User: How does a small protein grip a surface that mixes charged side chains, which are costly to strip of water, with nonpolar patches? That is the problem posed by a histidine phosphatase family protein from Nisaea.

Target: MAKSLILLRHAKSSWSRPGLDDFDRPLNRRGERAAHVIGLFLKQENVAPDLVLCSAAKRTLQTWEAIRPNLPQSTAFEETAAIYEAGIGQLYKTLSEVSDNAGTILMIGHNPGLERLTASLCQGQAGEQMARVLEKFPTGALALIDLRIESWSAIAPGIGTLTRFVTPKELV

Starting 65-residue minibinder: QPRERIDESDPEEVAFVRANMEAFLALLRRYAGDEEEIEAISESVDEFMEENGVDDDQAARALRR

Here is the predicted structure of the unmutated complex.
Amino acid sequence: MAKSLILLRHAKSSWSRPGLDDFDRPLNRRGERAAHVIGLFLKQENVAPDLVLCSAAKRTLQTWEAIRPNLPQSTAFEETAAIYEAGIGQLYKTLSEVSDNAGTILMIGHNPGLERLTASLCQGQAGEQMARVLEKFPTGALALIDLRIESWSAIAPGIGTLTRFVTPKELV
Amino acid sequence: QPRERIDESDPEEVAFVRANMEAFLALLRRYAGDEEEIEAISESVDEFMEENGVDDDQAARALRR
Repeated sequence: MAKSLILLRHAKSSWSRPGLDDFDRPLNRRGERAAHVIGLFLKQENVAPDLVLCSAAKRTLQTWEAIRPNLPQSTAFEETAAIYEAGIGQLYKTLSEVSDNAGTILMIGHNPGLERLTASLCQGQAGEQMARVLEKFPTGALALIDLRIESWSAIAPGIGTLTRFVTPKELV
Repeated sequence: QPRERIDESDPEEVAFVRANMEAFLALLRRYAGDEEEIEAISESVDEFMEENGVDDDQAARALRR
């Protein structure tokens, strides 16, 4: 069965507490609102993952908590430190190990990993949506990618098609 | 059009980001407990980042040694 991947960069984080480690930096108020708006978008468009893979950083977990009420209760969730500040190789590895029972994954992560992963999966793709990704993948942005594979173990560069790229800015 | 993001491979651009972020963090420490000033400084951080094409992850990396 064909696979789908949804990439979500965490919403805007706070710089108001200078003594926090980066891992522990929370969303700011604007980021909380943006994450809520992204959650509503997913519900309105009937975009629902089977499995969520979320970085263990505070800001990614808070982004998840804001969108979670808009997803089916059956949605599986896995928190992992492997995604935190992960490069493209680690992101591919993490995805390649997912059970094929999951048809659609939502990955909540960080840049530059997410923007590089998008560009790598969809390399060679032209058009406005891909141009926007290459220009900027901001906090709270969501990329919807169709994968031309039937097993996560086959995930590789050039097998994806970016079907939508959505930012919180364009939704408000 | 103008530059939309910082080039992290250029050490002068990384140093620029680090210096400004360190200055903002020093202001936030100085005004700790003053909610109005903390909010104003935080907005200035967001404006700096937007104007210079710096995002959260880049700022975090620039602040590390």

Model: Charges generally need well-placed partners, and nonpolar surfaces need a close fit. Every structure and effect here comes from computational prediction, not measurement. Each trial mutates the binder and is compared with the incumbent, the best design so far.

User: The first trial is D57→E/R61→M, in helix 3. D57 forms salt bridges with target R9 and R59, and both residues hydrogen-bond to the backbone of target N111. What happens to binding?

Model: It probably deteriorates, and no reliable pose emerges. Glutamate may be too long for the site, and methionine lacks arginine's hydrogen-bond donors.

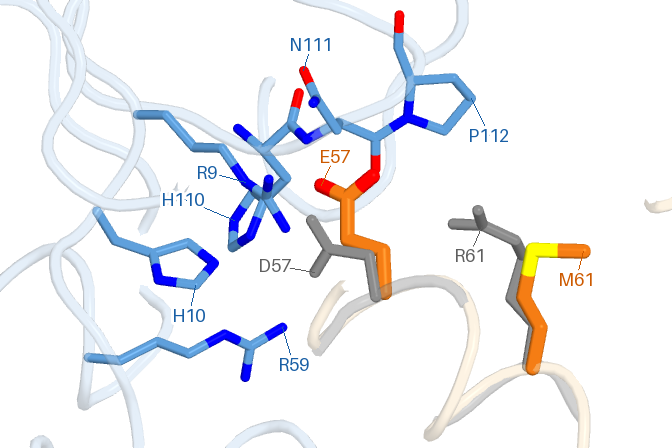
D57→E/R61→M overlaid on the earlier pose near target R9, R59 and N111, with old side chains gray, new ones orange and target residues blue. Only one of the repeated predictions is pictured each time, with dashes for its possible hydrogen bonds; the text counts only contacts that most of the models share.

User: What's the verdict on M49→F/D56→Y? M49 rests against target W15, while D56 pairs with target K12 and hydrogen-bonds to S13 and W15.

Model: Unfavorable: much weaker predicted binding. The placement becomes uncertain, perhaps because bulky rings crowd W15 and a charge is lost.

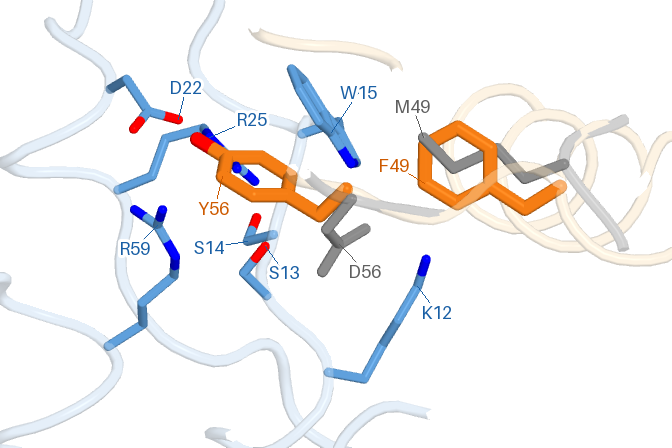
M49→F/D56→Y overlaid near target K12, S13 and W15.

User: D56→S/A60→I changes that same aspartate and an alanine grazing target W15, D22 and R25. True or false: this favors binding.

Model: False; predicted binding falls sharply, with no dependable pose. Serine cannot form a salt bridge, and isoleucine may not fit.

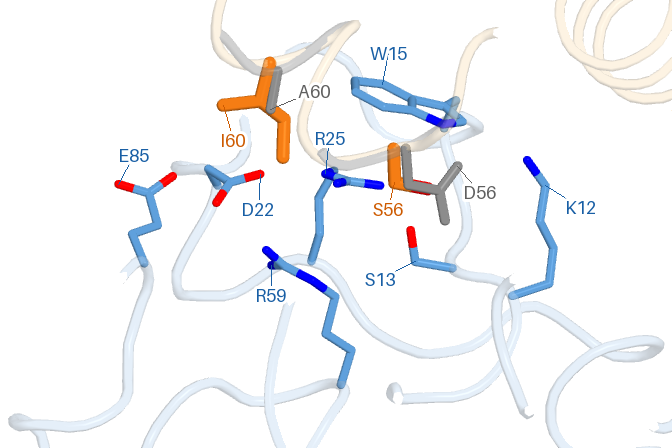
D56→S/A60→I overlaid near target K12, W15, D22 and R25.

User: What happens with D57→S/A60→G, at the partner of target R9 and R59 and that same alanine?

Model: Binding probably deteriorates greatly. The pose is unresolved, but the arginines would lose a countercharge, and glycine may loosen helix 3.

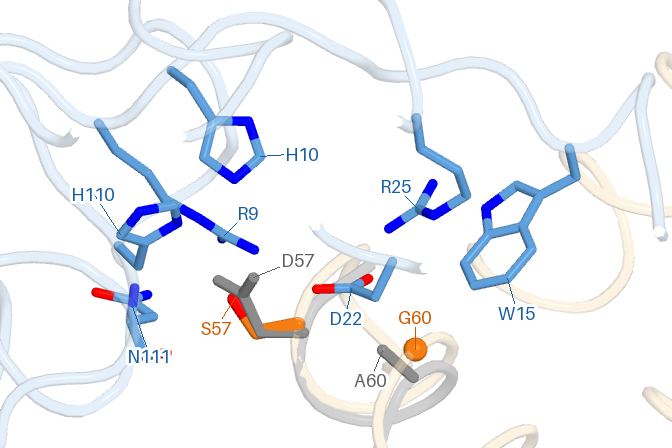
D57→S/A60→G overlaid near target R9, W15 and N111.

User: What's the verdict on R5→G/D57→E? Besides changing D57 again, it replaces a loop arginine that pairs with target E115 and hydrogen-bonds to the backbone of L134 and E135.

Model: Unfavorable: far weaker modelled binding, without a trustworthy pose. Keeping the charge at 57 does not rescue this pair, though either mutation could be responsible.

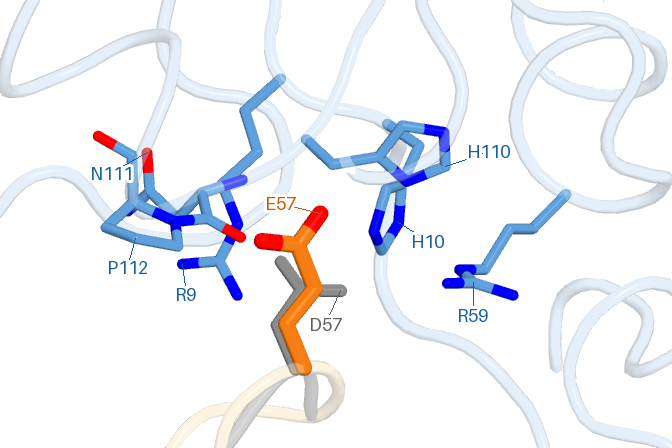
D57→E overlaid near target R9, R59 and N111.

User: R5→M/D46→F replaces that partner of target E115 and a helix 2 aspartate bridging target K12 and R30. True or false: this favors binding.

Model: True, by prediction, and it becomes the incumbent. M5 makes no lasting contact, while F46 lies against target K12 and W15. Binder E43 now pairs with target R30, and binder D56 trades target K12 for R25 and nestles against W15. Covering the tryptophan and the lysine's hydrocarbon stem plausibly helps, though the mutations are not separated.

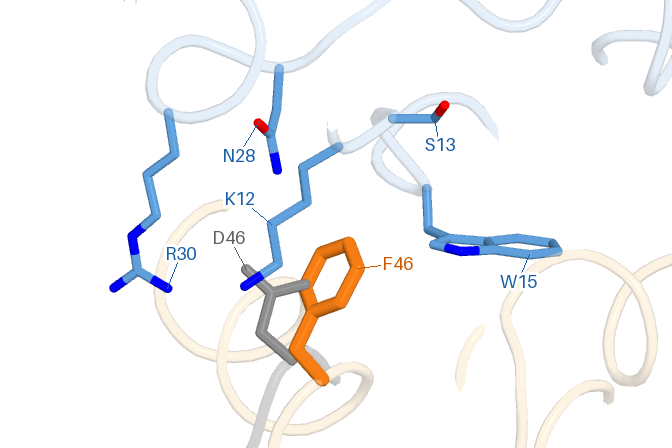
D46→F beside target K12, W15 and R30.

User: What happens with L25→V/F46→L? L25, in helix 1, touches target P18, and F46 covers target K12 and W15.

Model: Binding probably deteriorates greatly, and the docking is uncertain. Both replacements are nonpolar but smaller, so they may leave gaps.

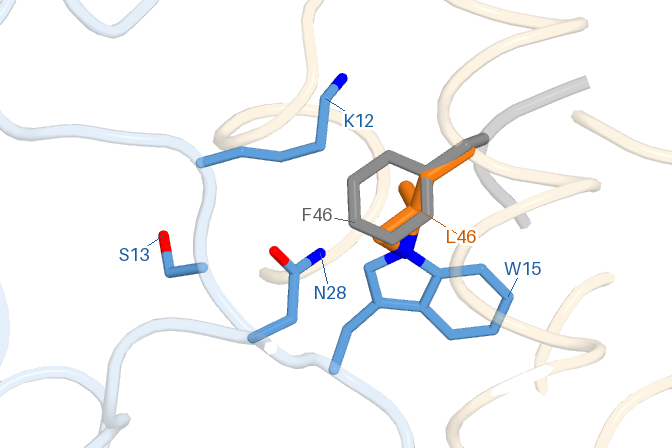
F46→L beside target K12 and W15.

User: What's the verdict on Q1→M/F46→D? Q1 has no steady contact, and F46 is the ring against target K12 and W15.

Model: Unfavorable: much weaker predicted binding. M1 stays free. D46 regains target K12 and R30, and binder D56 returns to K12, giving up R25. These salt bridges seem a poor substitute for the ring, although position 1 changes too.

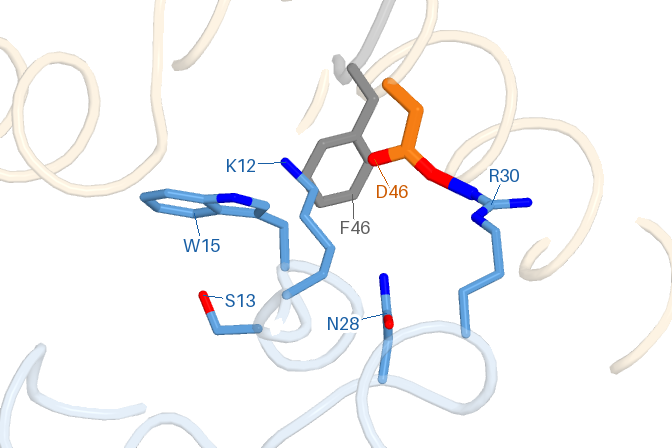
F46→D beside target K12, W15 and R30.

User: A60→P/R61→Y alters the alanine skimming target W15, D22 and R25 and the arginine bonded to target N111. True or false: this favors binding.

Model: False; expected binding drops steeply, with no settled pose. Proline may distort helix 3, and tyrosine may not reproduce arginine's hydrogen bond.

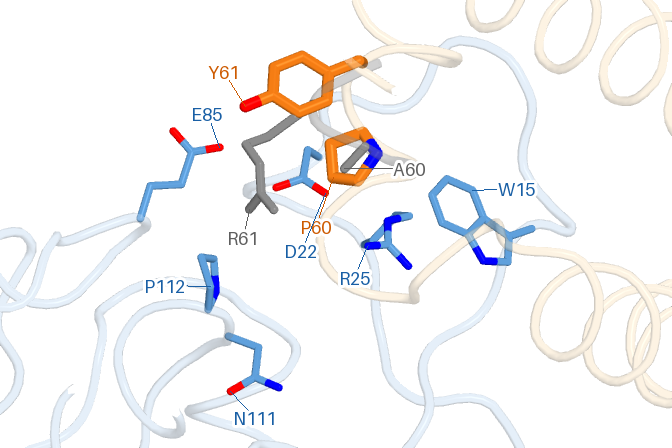
A60→P/R61→Y near target D22, E85 and N111.

User: What happens with R29→W/V45→K? R29 leans on target P18, and V45, in helix 2, on target W15.

Model: Binding probably deteriorates greatly. No convincing pose appears, but lysine would bring charge into a nonpolar contact, and tryptophan may be too bulky.

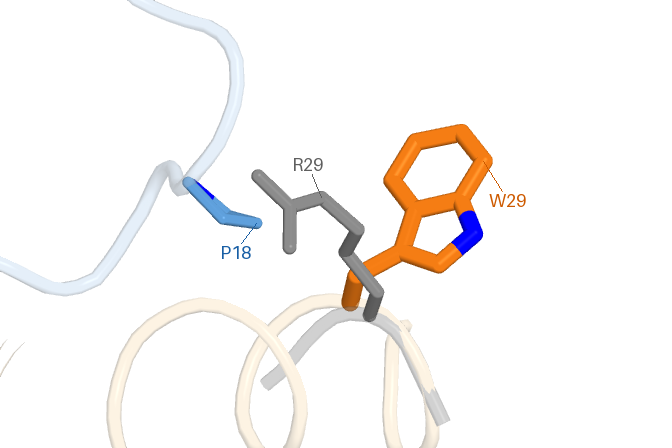
R29→W overlaid near target P18.

User: What's the verdict on E43→Q/D55→T? E43 pairs with target R30, and the loop residue D55 with target R9.

Model: Unfavorable: far weaker computed binding, with the placement in doubt. Neutralizing both acids likely costs their salt bridges.

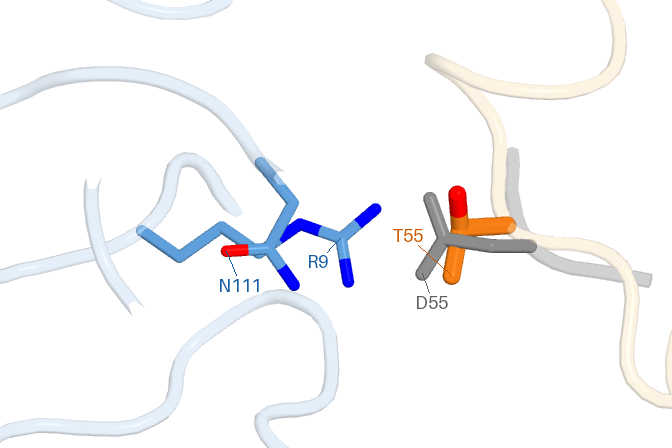
D55→T overlaid near target R9 and N111.

User: D55→E/D57→Q changes both aspartates facing target R9. True or false: this favors binding.

Model: False; predicted binding is much weaker and the pose unreliable. Both side chains lengthen and one loses its charge, which may spoil the fit.

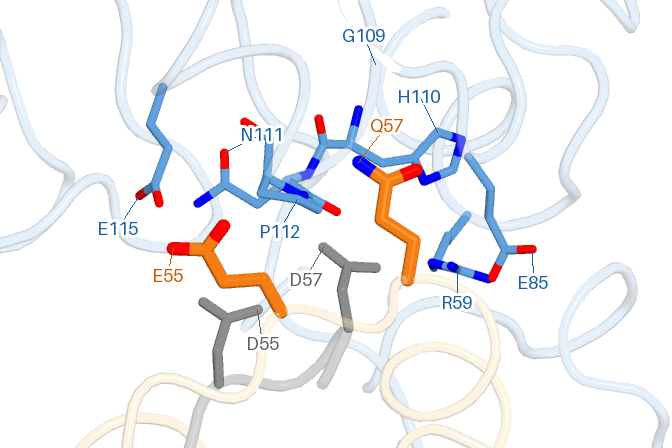
D55→E/D57→Q overlaid near target R59, H110 and N111.

User: What happens with R3→W/R61→V? R3, in the opening loop, brushes target K136, and R61 bonds to the backbone of target N111.

Model: Binding probably deteriorates greatly. W3 settles against target K136 and makes a backbone hydrogen bond with E135, but V61 only skims target E85. Losing the N111 bond may outweigh those gains.

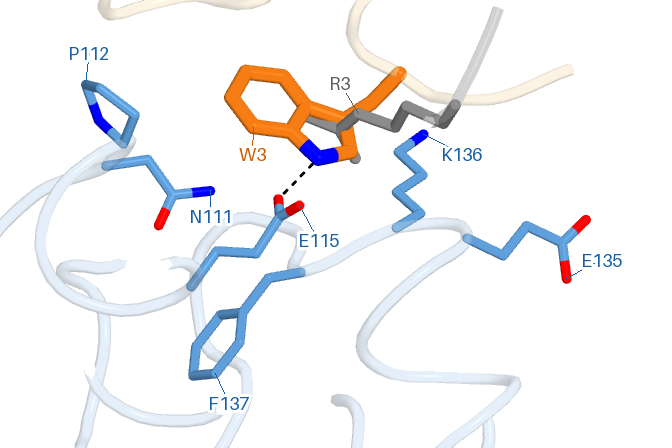
R3→W near target E135 and K136, with the old binder laid onto the new pose.

User: What's the verdict on D57→T/A59→Y, in helix 3? D57 engages target R9, R59 and N111, and A59 sits against target W15.

Model: Unfavorable: much weaker modelled binding, and no secure pose. Threonine removes the charge, while tyrosine may need more room than W15 leaves.

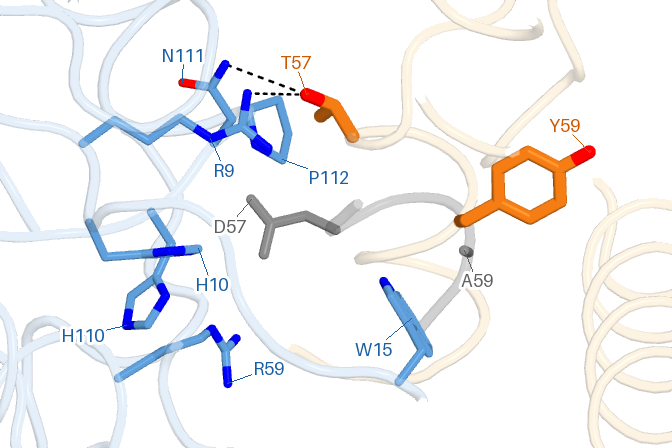
D57→T/A59→Y near target R9, W15 and R59.

User: F46→E/M49→I replaces two helix 2 residues touching target W15. True or false: this favors binding.

Model: False; predicted binding falls a long way. I49 keeps that contact, but E46 hydrogen-bonds to target N28 instead, and binder E43 loses target R30. Binder D56 and D57 gain hydrogen bonds to target S13 and H10, apparently too little to offset the lost packing.

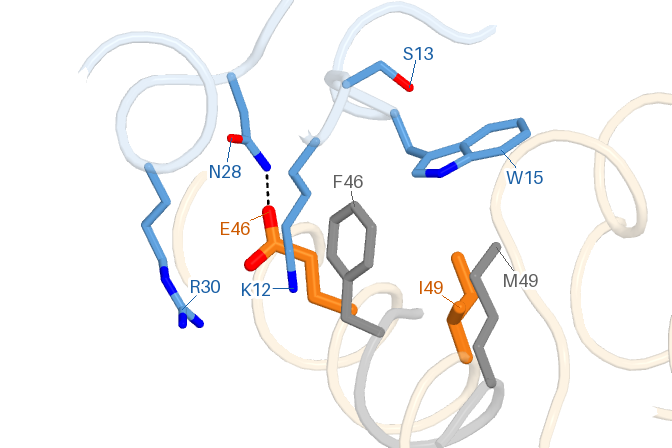
F46→E/M49→I beside target K12, W15 and N28.

User: What happens with P2→A/I38→V? P2 has no stable contact, and I38, in helix 2, just reaches target S16.

Model: Binding probably deteriorates greatly, and the pose is uncertain. Such sparse contacts do not explain the loss.

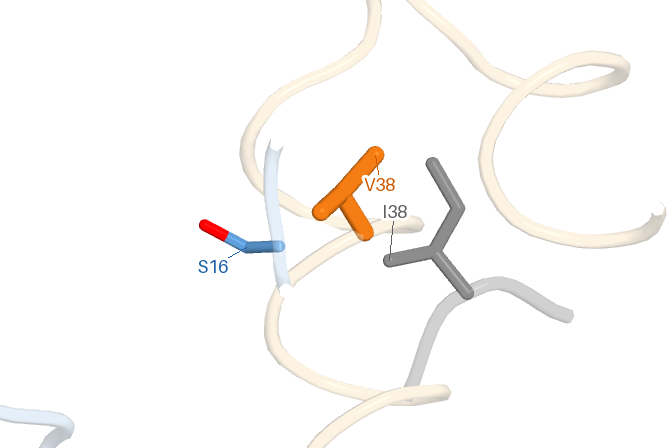
I38→V near target S16.

User: What's the verdict on M5→R/S42→E? M5 holds nothing steadily, and S42, in helix 2, lightly touches target S16.

Model: Favorable: stronger predicted binding, making this the incumbent. R5 recovers its salt bridge with target E115 and its bond to the E135 backbone. E42 hydrogen-bonds to target S14 and the W15 backbone, probably thanks to its longer reach. Either mutation or both could supply the gain.

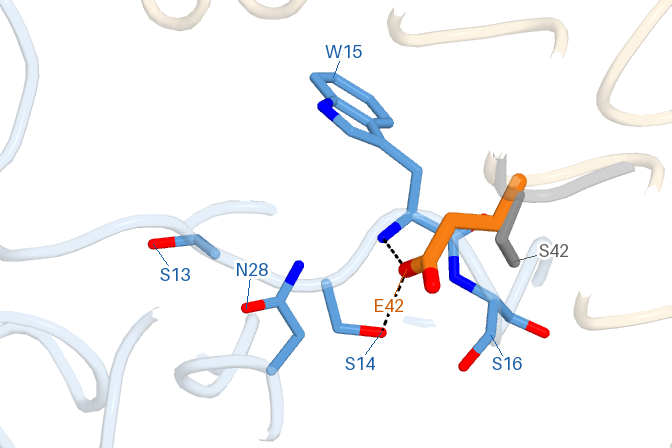
S42→E beside target S14, W15 and S16.

User: Which design is best overall, and what does this target want?

Model: The best is this incumbent: QPRERIDESDPEEVAFVRANMEAFLALLRRYAGDEEEIEAIEESVFEFMEENGVDDDQAARALRR

It differs from the start by S42→E/D46→F, with a confidently modelled interface and far stronger predicted binding.

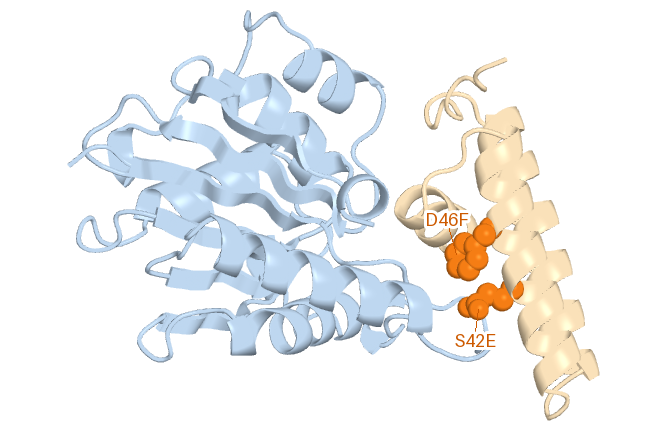
The final complex, with the target pale blue, the binder pale orange and side chains that differ from the start as orange spheres.

The predictions favor a nonpolar cradle for target W15, built from binder M21, V45, A59, L63 and an aromatic F46, with binder L25, L28 and R29 against target P18. Around it they favor acids: binder D55 and D57 for target R9, with D57 also engaging R59, E43 for R30, D56 for R25, and E42 for the loop at S14. Binder arginines complete the interface, R5 reaching target E115, R61 the N111 backbone, and R64 both D22 and E85.

Since mutations come in pairs, individual preferences remain inferences. Still, the predictions argue against replacing D56, D57 or R61, putting an acid or a smaller side chain at 46, adding charge at 45, or crowding or disrupting helix 3 at 59 and 60.